# Side-chain replacements in a minibinder against a Marinovum response regulatory domain-containing protein

The target was a response regulatory domain-containing protein from Marinovum, possibly a single domain of it.

Target sequence: MKDSVEPSGLAHQDAAPVILVLERDPLIAEDIIGSLGAVCDCRVVHASQLEEFLAKLVEEAHVLAAFLEMRLSKVVESGLDQTLAQKGAGIVLTVGEDDQKQAQEKGWGMLVRPFSDQMIGEALRSVVRPEAGQVSIP

Starting minibinder sequence: SPLDAGFTEGQKVVMHAELMRQYGELYAEVEAFLAKITDPAVRAHLEKLLAFLRVRIQELKDGGSLVRAEAKVKATRAYFDKTVRANTQ

Modelled complex:
């Protein structure tokens, strides 16, 4: 019985992919946002603080990638990595270059400041490639 | 760059020269402002801004997108005028 047919309630699914950016410095944020716009037809959502980021993240069902001004250990301790994985997001860290090996082992990207447009585009592509697997469902 | 596809080659030459001029002017203004600042934290912030400008100028010299360069010079000028100068007054 398909009595719950709600075709009129189904929104269009073709909205641009969502990328979230957590970055305190507005100049760095604008650089990341602008570079992403140059390489991807995407909707970029920026937050300058973690609390704001989390509030905006809750509103998104699917996320292509998140650029995070957070140390790897803080991402894991907060559970943000699990939340982003559940939304399908690749992760790029923009601080903590000493975490590079651990980030690579998790399939995360790493950017070292100052960024060029090319570096940002390469980081995005490195975390959204088709064979980048989903984290196993718990 | 695909972003520049709507410009003629003559338009690109003129735009490139104008953007190089605008970057140079902004860089000089930031340098002049830095020369007036003694607060070490503010000085460090201005040195970071100069470092970002150097990367942007080099991207333009290396054939980076003119549309991107225009956006960057406008954003950096707005940031300098409205955020940096306002917060150090």
């Amino acid at each position: 019985m398909k009595d719950s047919v709600e075709p009129s309630g189904l929104a269009h699914q073709d909205a641009a992919p969502v990328i979230l950016v957590l970055e305190r410095d507005p100049l760095i944020a604008e650089d990341i946002i602008g570079s992403l716009g140059a390489v991807c037809d995407c909707r970029v959502v920026h937050a300058s603080q973690l609390e704001e980021f989390l509030a905006k993240l809750v509103e998104e069902a699917h996320v292509l990638a998140a650029f995070l001004e957070m140390r790897l250990s803080k991402v894991v301790e907060s559970g943000l990595d699990q939340t982003l994985a559940q939304k399908g997001a690749g992760i790029v860290l923009t601080v903590g270059e000493d975490d590079q090996k651990q980030a690579q082992e998790k399939g995360w990207g790493m950017l070292v400041r100052p960024f060029s447009d090319q570096m940002i585009g390469e980081a995005l592509r490195s975390v959204v490639r088709p064979e980048a697997g989903q984290v196993s469902i718990p | 760059s695909p972003l520049d596809a709507g410009f003629t080659e003559g338009q690109k030459v003129v735009m490139h020269a104008e953007l190089m001029r605008q970057y140079g002017e902004l860089y000089a203004e930031v340098e002049a402002f830095l020369a007036k600042i003694t607060d070490p934290a503010v000085r460090a912030h201005l040195e970071k801004l100069l470092a970002f400008l150097r990367v942007r100028i080099q991207e333009l010299k290396d054939g980076g997108s003119l549309v991107r360069a225009e956006a960057k010079v406008k954003a950096t000028r707005a940031y300098f005028d409205k955020t940096v100068r306002a917060n150090t007054q």

All structures and all effects on binding described here were computed, not measured.

## E59A

Glu59, in helix 2 of the binder, lay against target Ser116 and hydrogen-bonded to the backbone of target Asp117, close to that residue's own negative charge. Replacing it with alanine was computed to be unfavorable, and the starting design remained the reference. The variant could not be placed reliably on the target. Alanine removed the like charge, but the lost hydrogen bond and packing probably mattered more.

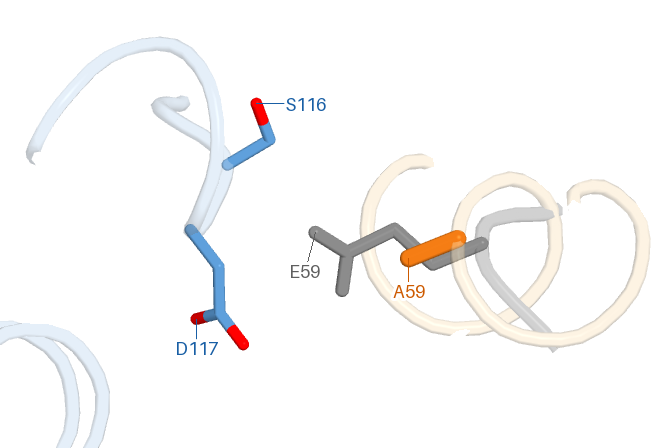
E59A is shown beside target Ser116 and Asp117, with the old side chain gray, the new one orange and target residues blue. The close-ups each come from a single predicted structure, whose polar contacts are dashed; the text counts only contacts that most of the models share.

## E59L

Leucine offered a larger nonpolar substitute for Glu59 beside target Ser116 and Asp117. This variant ranked lower than the reference, and its binding geometry was uncertain. Leucine restores bulk but has no polar side-chain atoms, suggesting that filling the space was not enough.

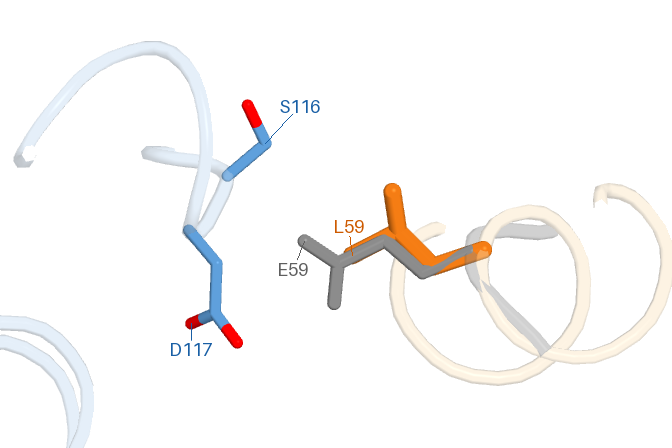
E59L, laid onto the earlier design's pose, is shown with target Ser116 and Asp117.

## E59M

Methionine, unbranched and flexible, was next to replace Glu59 at the target's Ser116 and Asp117. Predicted binding was reduced, again without a dependable model of the complex. The three nonpolar replacements together pointed to the carboxylate, a strong hydrogen-bond acceptor, as the likely essential feature.

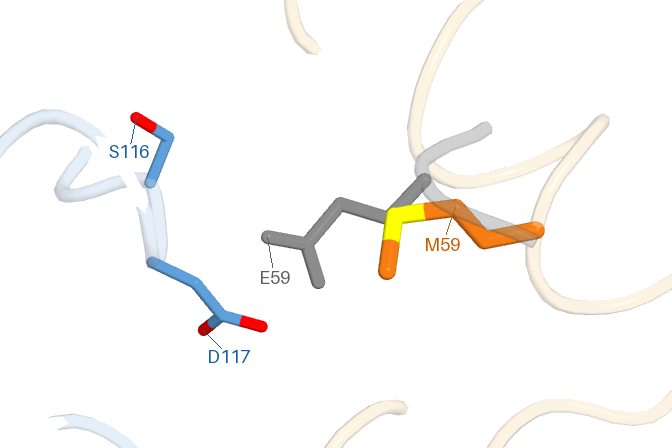
E59M is shown with target Ser116 and Asp117.

## K72I

Lys72, in binder helix 3, formed a salt bridge with target Asp117. Its replacement by isoleucine was computed to be unfavorable and was not kept. No clear binding mode emerged, but a short, branched hydrocarbon cannot pair with aspartate, so loss of the salt bridge was a plausible cause.

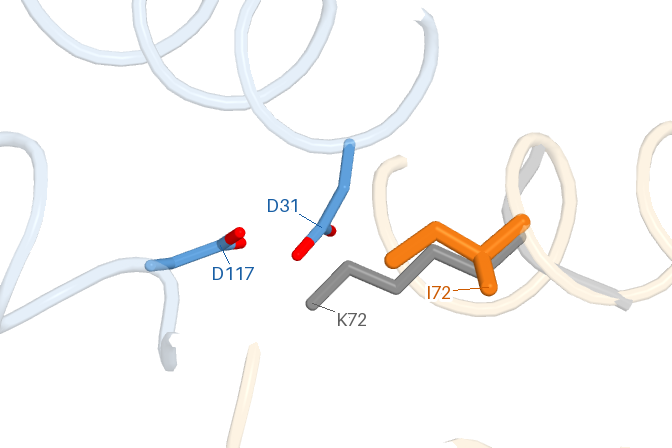
K72I, laid onto the earlier design's pose, is shown with target Asp31 and Asp117.

## F52M and R68L

This variant changed binder Phe52 to methionine and Arg68 to leucine. Phe52, in helix 2, rested on target Ile28 and Pro114. Arg68, in helix 3, touched target Gly34 and Ala38, hydrogen-bonded to the Gly34 backbone and to Ser35, and formed a salt bridge with Asp117.

The pair ranked lower than the reference, and its position on the target was unresolved. An aromatic ring and a polar network were removed at once, so neither could be blamed separately.

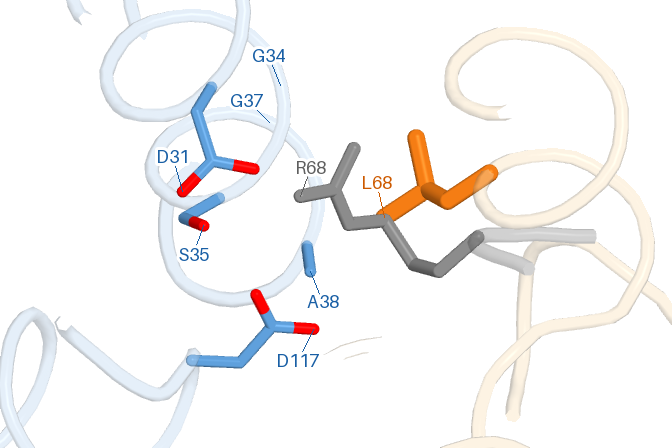
R68L is shown with target Asp31, Gly34, Ser35, Gly37, Ala38 and Asp117.

## R68H

Histidine alone replaced binder Arg68, which spanned target Gly34, Ser35, Ala38 and Asp117. Predicted binding was reduced, and the starting design stayed the reference. The modelled arrangement was too uncertain to assign contacts. Being shorter and mostly uncharged, histidine probably could not serve all of arginine's partners.

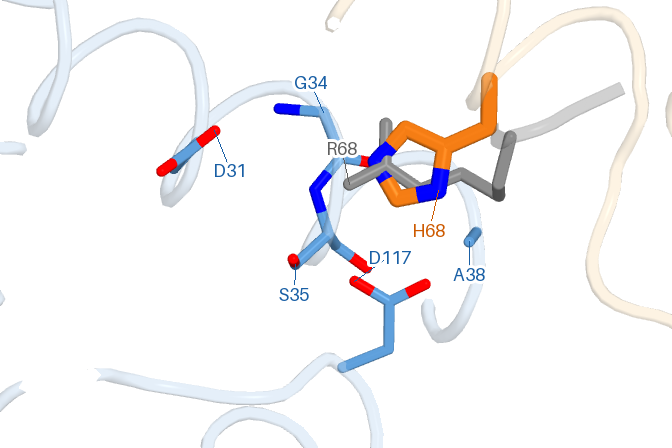
R68H is shown with target Asp31, Gly34, Ser35, Ala38 and Asp117.

## K48M

Lys48, in binder helix 2, had no consistent partner on the target and was replaced by methionine. Predicted binding was greatly improved, and this variant became the reference.

Met48 lay against target Arg113. Binder Phe52 also gained contact with Arg113, and binder Ala51 with target Pro114. Methionine keeps much of lysine's reach without its charge, which probably let this part of the helix settle against the positively charged target loop.

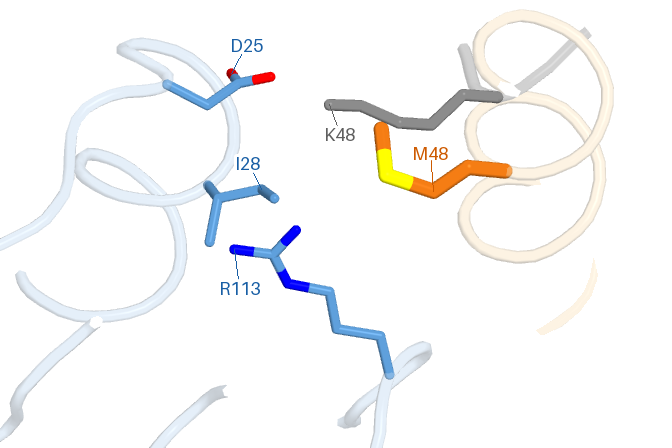
K48M is shown with target Asp25, Ile28 and Arg113.

## E59R

In the new reference, Glu59 still touched target Ser116 and bonded to the Asp117 backbone. Arginine reversed its charge, and the variant ranked far lower, with no trustworthy placement on the target. A positive charge might seem suited to Asp117, but arginine donates hydrogen bonds where glutamate accepts them. If the partner was a backbone NH, all four replacements at this position lacked a suitable acceptor.

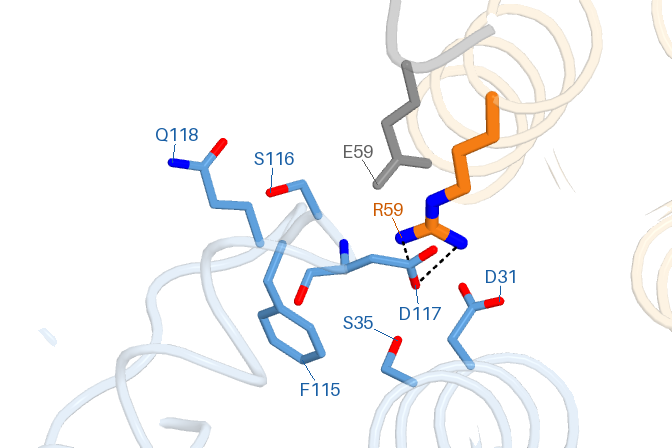
E59R is shown with target Asp31, Ser35, Phe115, Ser116, Asp117 and Gln118.

## M48S

Binder Met48, which contacted target Arg113, was shortened to serine. The change was computed to be unfavorable, so methionine stayed. Ser48 made no persistent contact, and binder Phe52 lost its contact with Arg113. Since serine is also uncharged, methionine's advantage over lysine probably involved its long nonpolar side chain as well as the removal of charge.

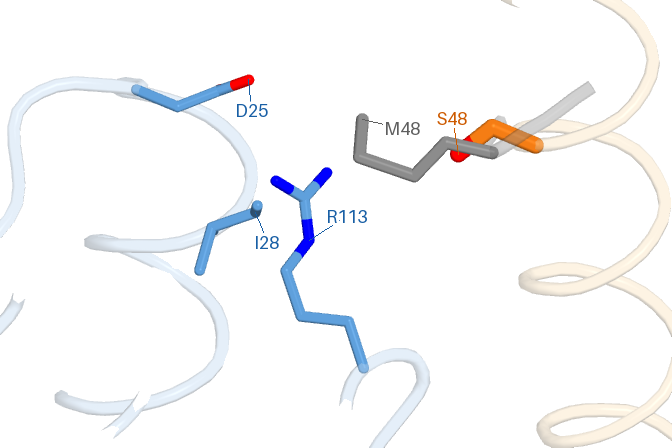
M48S is shown with target Asp25, Ile28 and Arg113.

## R56K and R68H

Binder Arg56, in helix 2, became lysine, while Arg68 became histidine. Arg56 formed a salt bridge with target Asp31 and a hydrogen bond to the Phe115 backbone. Arg68 now bonded to the target's Asp31 backbone and Ser35, touched Gly34 and paired with Asp117.

Predicted binding was sharply reduced, and the complex was poorly defined. R68H had already ranked lower alone in the starting design and likely contributed, leaving the effect of R56K unknown.

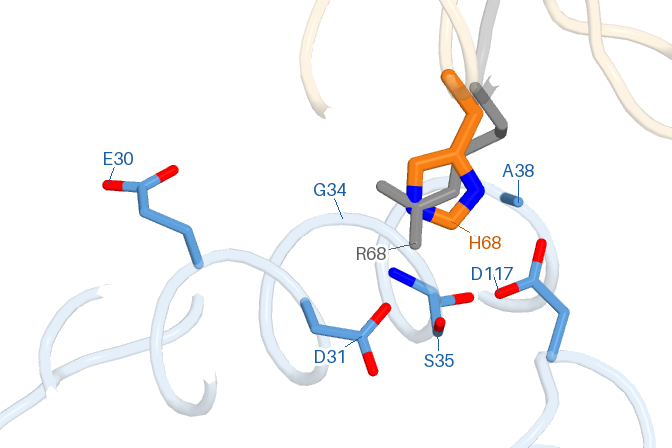
R68H is shown with target Glu30, Asp31, Gly34, Ser35, Ala38 and Asp117.

## L49F

Leu49, in binder helix 2, only grazed target Leu27. With phenylalanine in its place, predicted binding was essentially unchanged, and the reference kept leucine. The ring made fuller contact with Leu27, while binder Arg68 lost its hydrogen bond to target Ser35. The two effects may have cancelled, or the added contact may have been worth little.

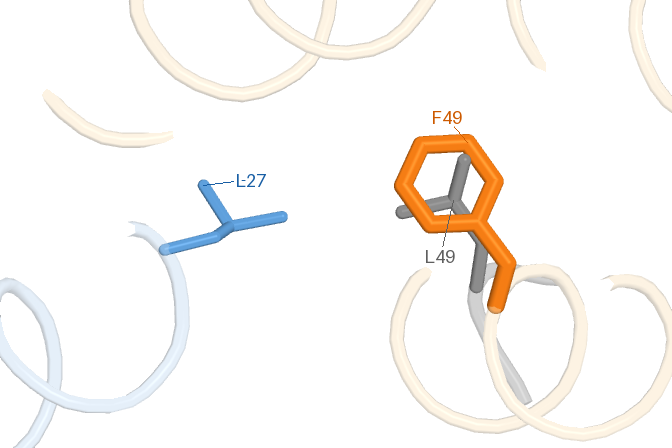
L49F is shown with target Leu27.

## F52I

Binder Phe52 nestled among target Ile28, Arg113, Pro114 and Phe115. Replacing it with isoleucine was computed to be strongly unfavorable, and phenylalanine was retained.

Ile52 only brushed target Leu27, Ile28, Asp31 and Pro114, although binder Tyr79 gained contact with target Pro26. Hydrophobicity alone was apparently insufficient, as the smaller, branched side chain could not cover the surface reached by a flat ring.

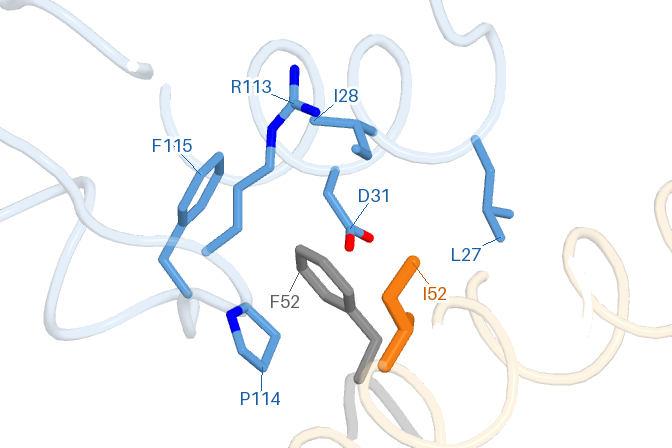
F52I is shown with target Leu27, Ile28, Asp31, Arg113, Pro114 and Phe115.

## H45D and Y79R

Binder His45, in helix 2, lightly touched target Asp25 and was changed to aspartate. Tyr79, in helix 3, leaned on target Leu27 and was changed to arginine. The variant ranked higher and became the reference, carrying both replacements forward.

Arg79 kept the Leu27 contact and added a salt bridge with Asp25, whereas Asp45 put a like charge near that same residue. The salt bridge was a plausible source of the gain, but neither replacement was tested alone.

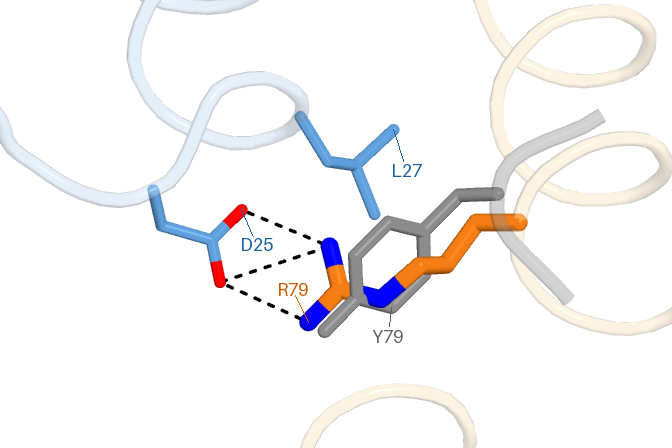
Y79R is shown with target Asp25 and Leu27.

## R56W

Tryptophan replaced binder Arg56, the salt-bridge partner of target Asp31. Predicted binding was improved, and this variant became the reference.

Trp56 lay against Asp31 and hydrogen-bonded to the target's Phe115 backbone, as arginine had in an earlier model. Binder Glu59 gained packing against target Asp117, and binder Arg68 against target Ser35. The broad indole, with its NH donor, probably fitted closely enough to outweigh the lost ion pair.

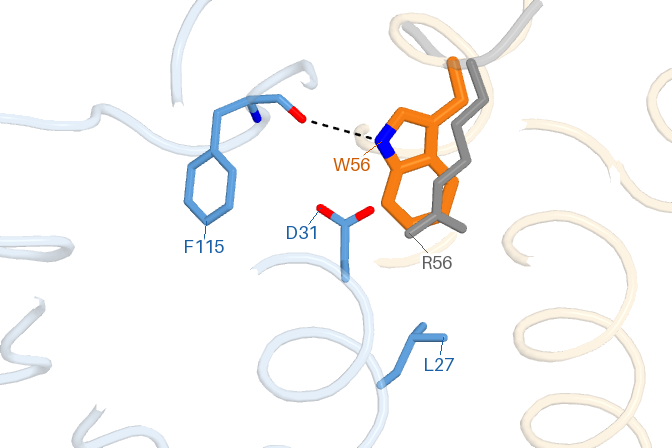
R56W is shown with target Leu27, Asp31 and Phe115.

## L3F and K72I

Leu3, in a binder loop, touched target Ala38 and was replaced by phenylalanine. Isoleucine simultaneously replaced Lys72, still paired with target Asp117. The combination ranked far lower and gave no reliable binding geometry. Because K72I had been unfavorable alone, the missing salt bridge was again suspect, and L3F could not be judged separately.

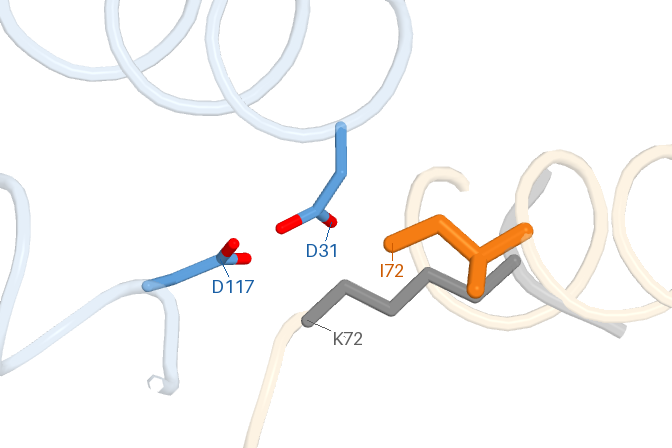
K72I, laid onto the earlier design's pose, is shown with target Asp31 and Asp117.

## R68S

Binder Arg68 now formed salt bridges with target Asp31 and Asp117, bonded to the Asp31 backbone and lay against Gly34, Ser35 and Asp117. Substituting serine greatly reduced predicted binding, so arginine stayed.

Ser68 made only a hydrogen bond to Asp117, while binder Leu3 gained contact with target Gly37. Like histidine and leucine, serine lacks the length and stable positive charge that probably allowed arginine to bridge this site.

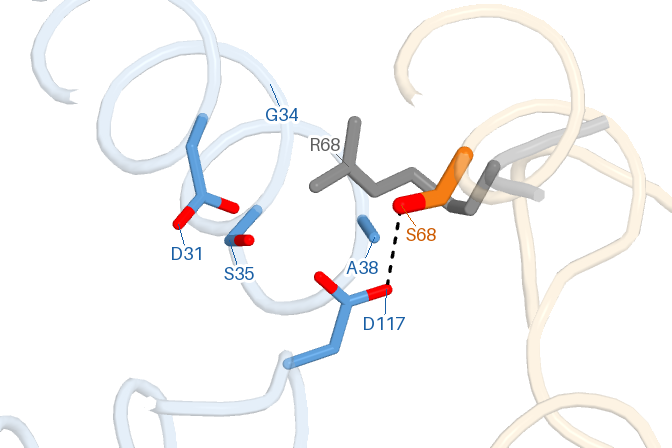
R68S is shown with target Asp31, Gly34, Ser35, Ala38 and Asp117.

## The resulting design

The best design combined H45D, K48M, R56W and Y79R. It ranked far higher than the starting design, and its interface was predicted with confidence.

Final sequence: SPLDAGFTEGQKVVMHAELMRQYGELYAEVEAFLAKITDPAVRADLEMLLAFLRVWIQELKDGGSLVRAEAKVKATRARFDKTVRANTQ

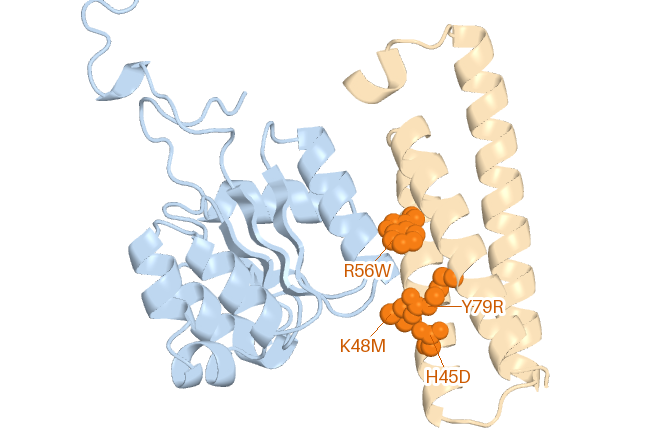
The whole final complex is shown with the target pale blue, the binder pale orange and side chains that differ from the start as orange spheres.

## What the target wants from a binder

The predictions favored a closely fitted hydrophobic patch on binder helix 2. Phe52 covered target Ile28 and the Arg113 to Phe115 loop, with binder Ala51 and Val55 alongside at Pro114. Position 48 preferred long, uncharged methionine, which met target Arg113 at first and Ile28 in the final model. Position 56 preferred tryptophan, combining contact at target Asp31 with a hydrogen bond to the Phe115 backbone.

Around this patch, the predictions favored specific polar partners: Glu59 for the target's Asp117 backbone, Arg68 between Asp31 and Asp117, and Lys72 for the Asp117 side chain. Arg79 paired with target Asp25, though its support came only in combination with Asp45.

The changes to avoid, by these calculations, were lysine or serine at binder position 48, isoleucine at 52, and shorter, uncharged side chains at 68 or 72. Glu59 was best left in place despite the neighboring negative charge, since neither nonpolar residues nor arginine matched it.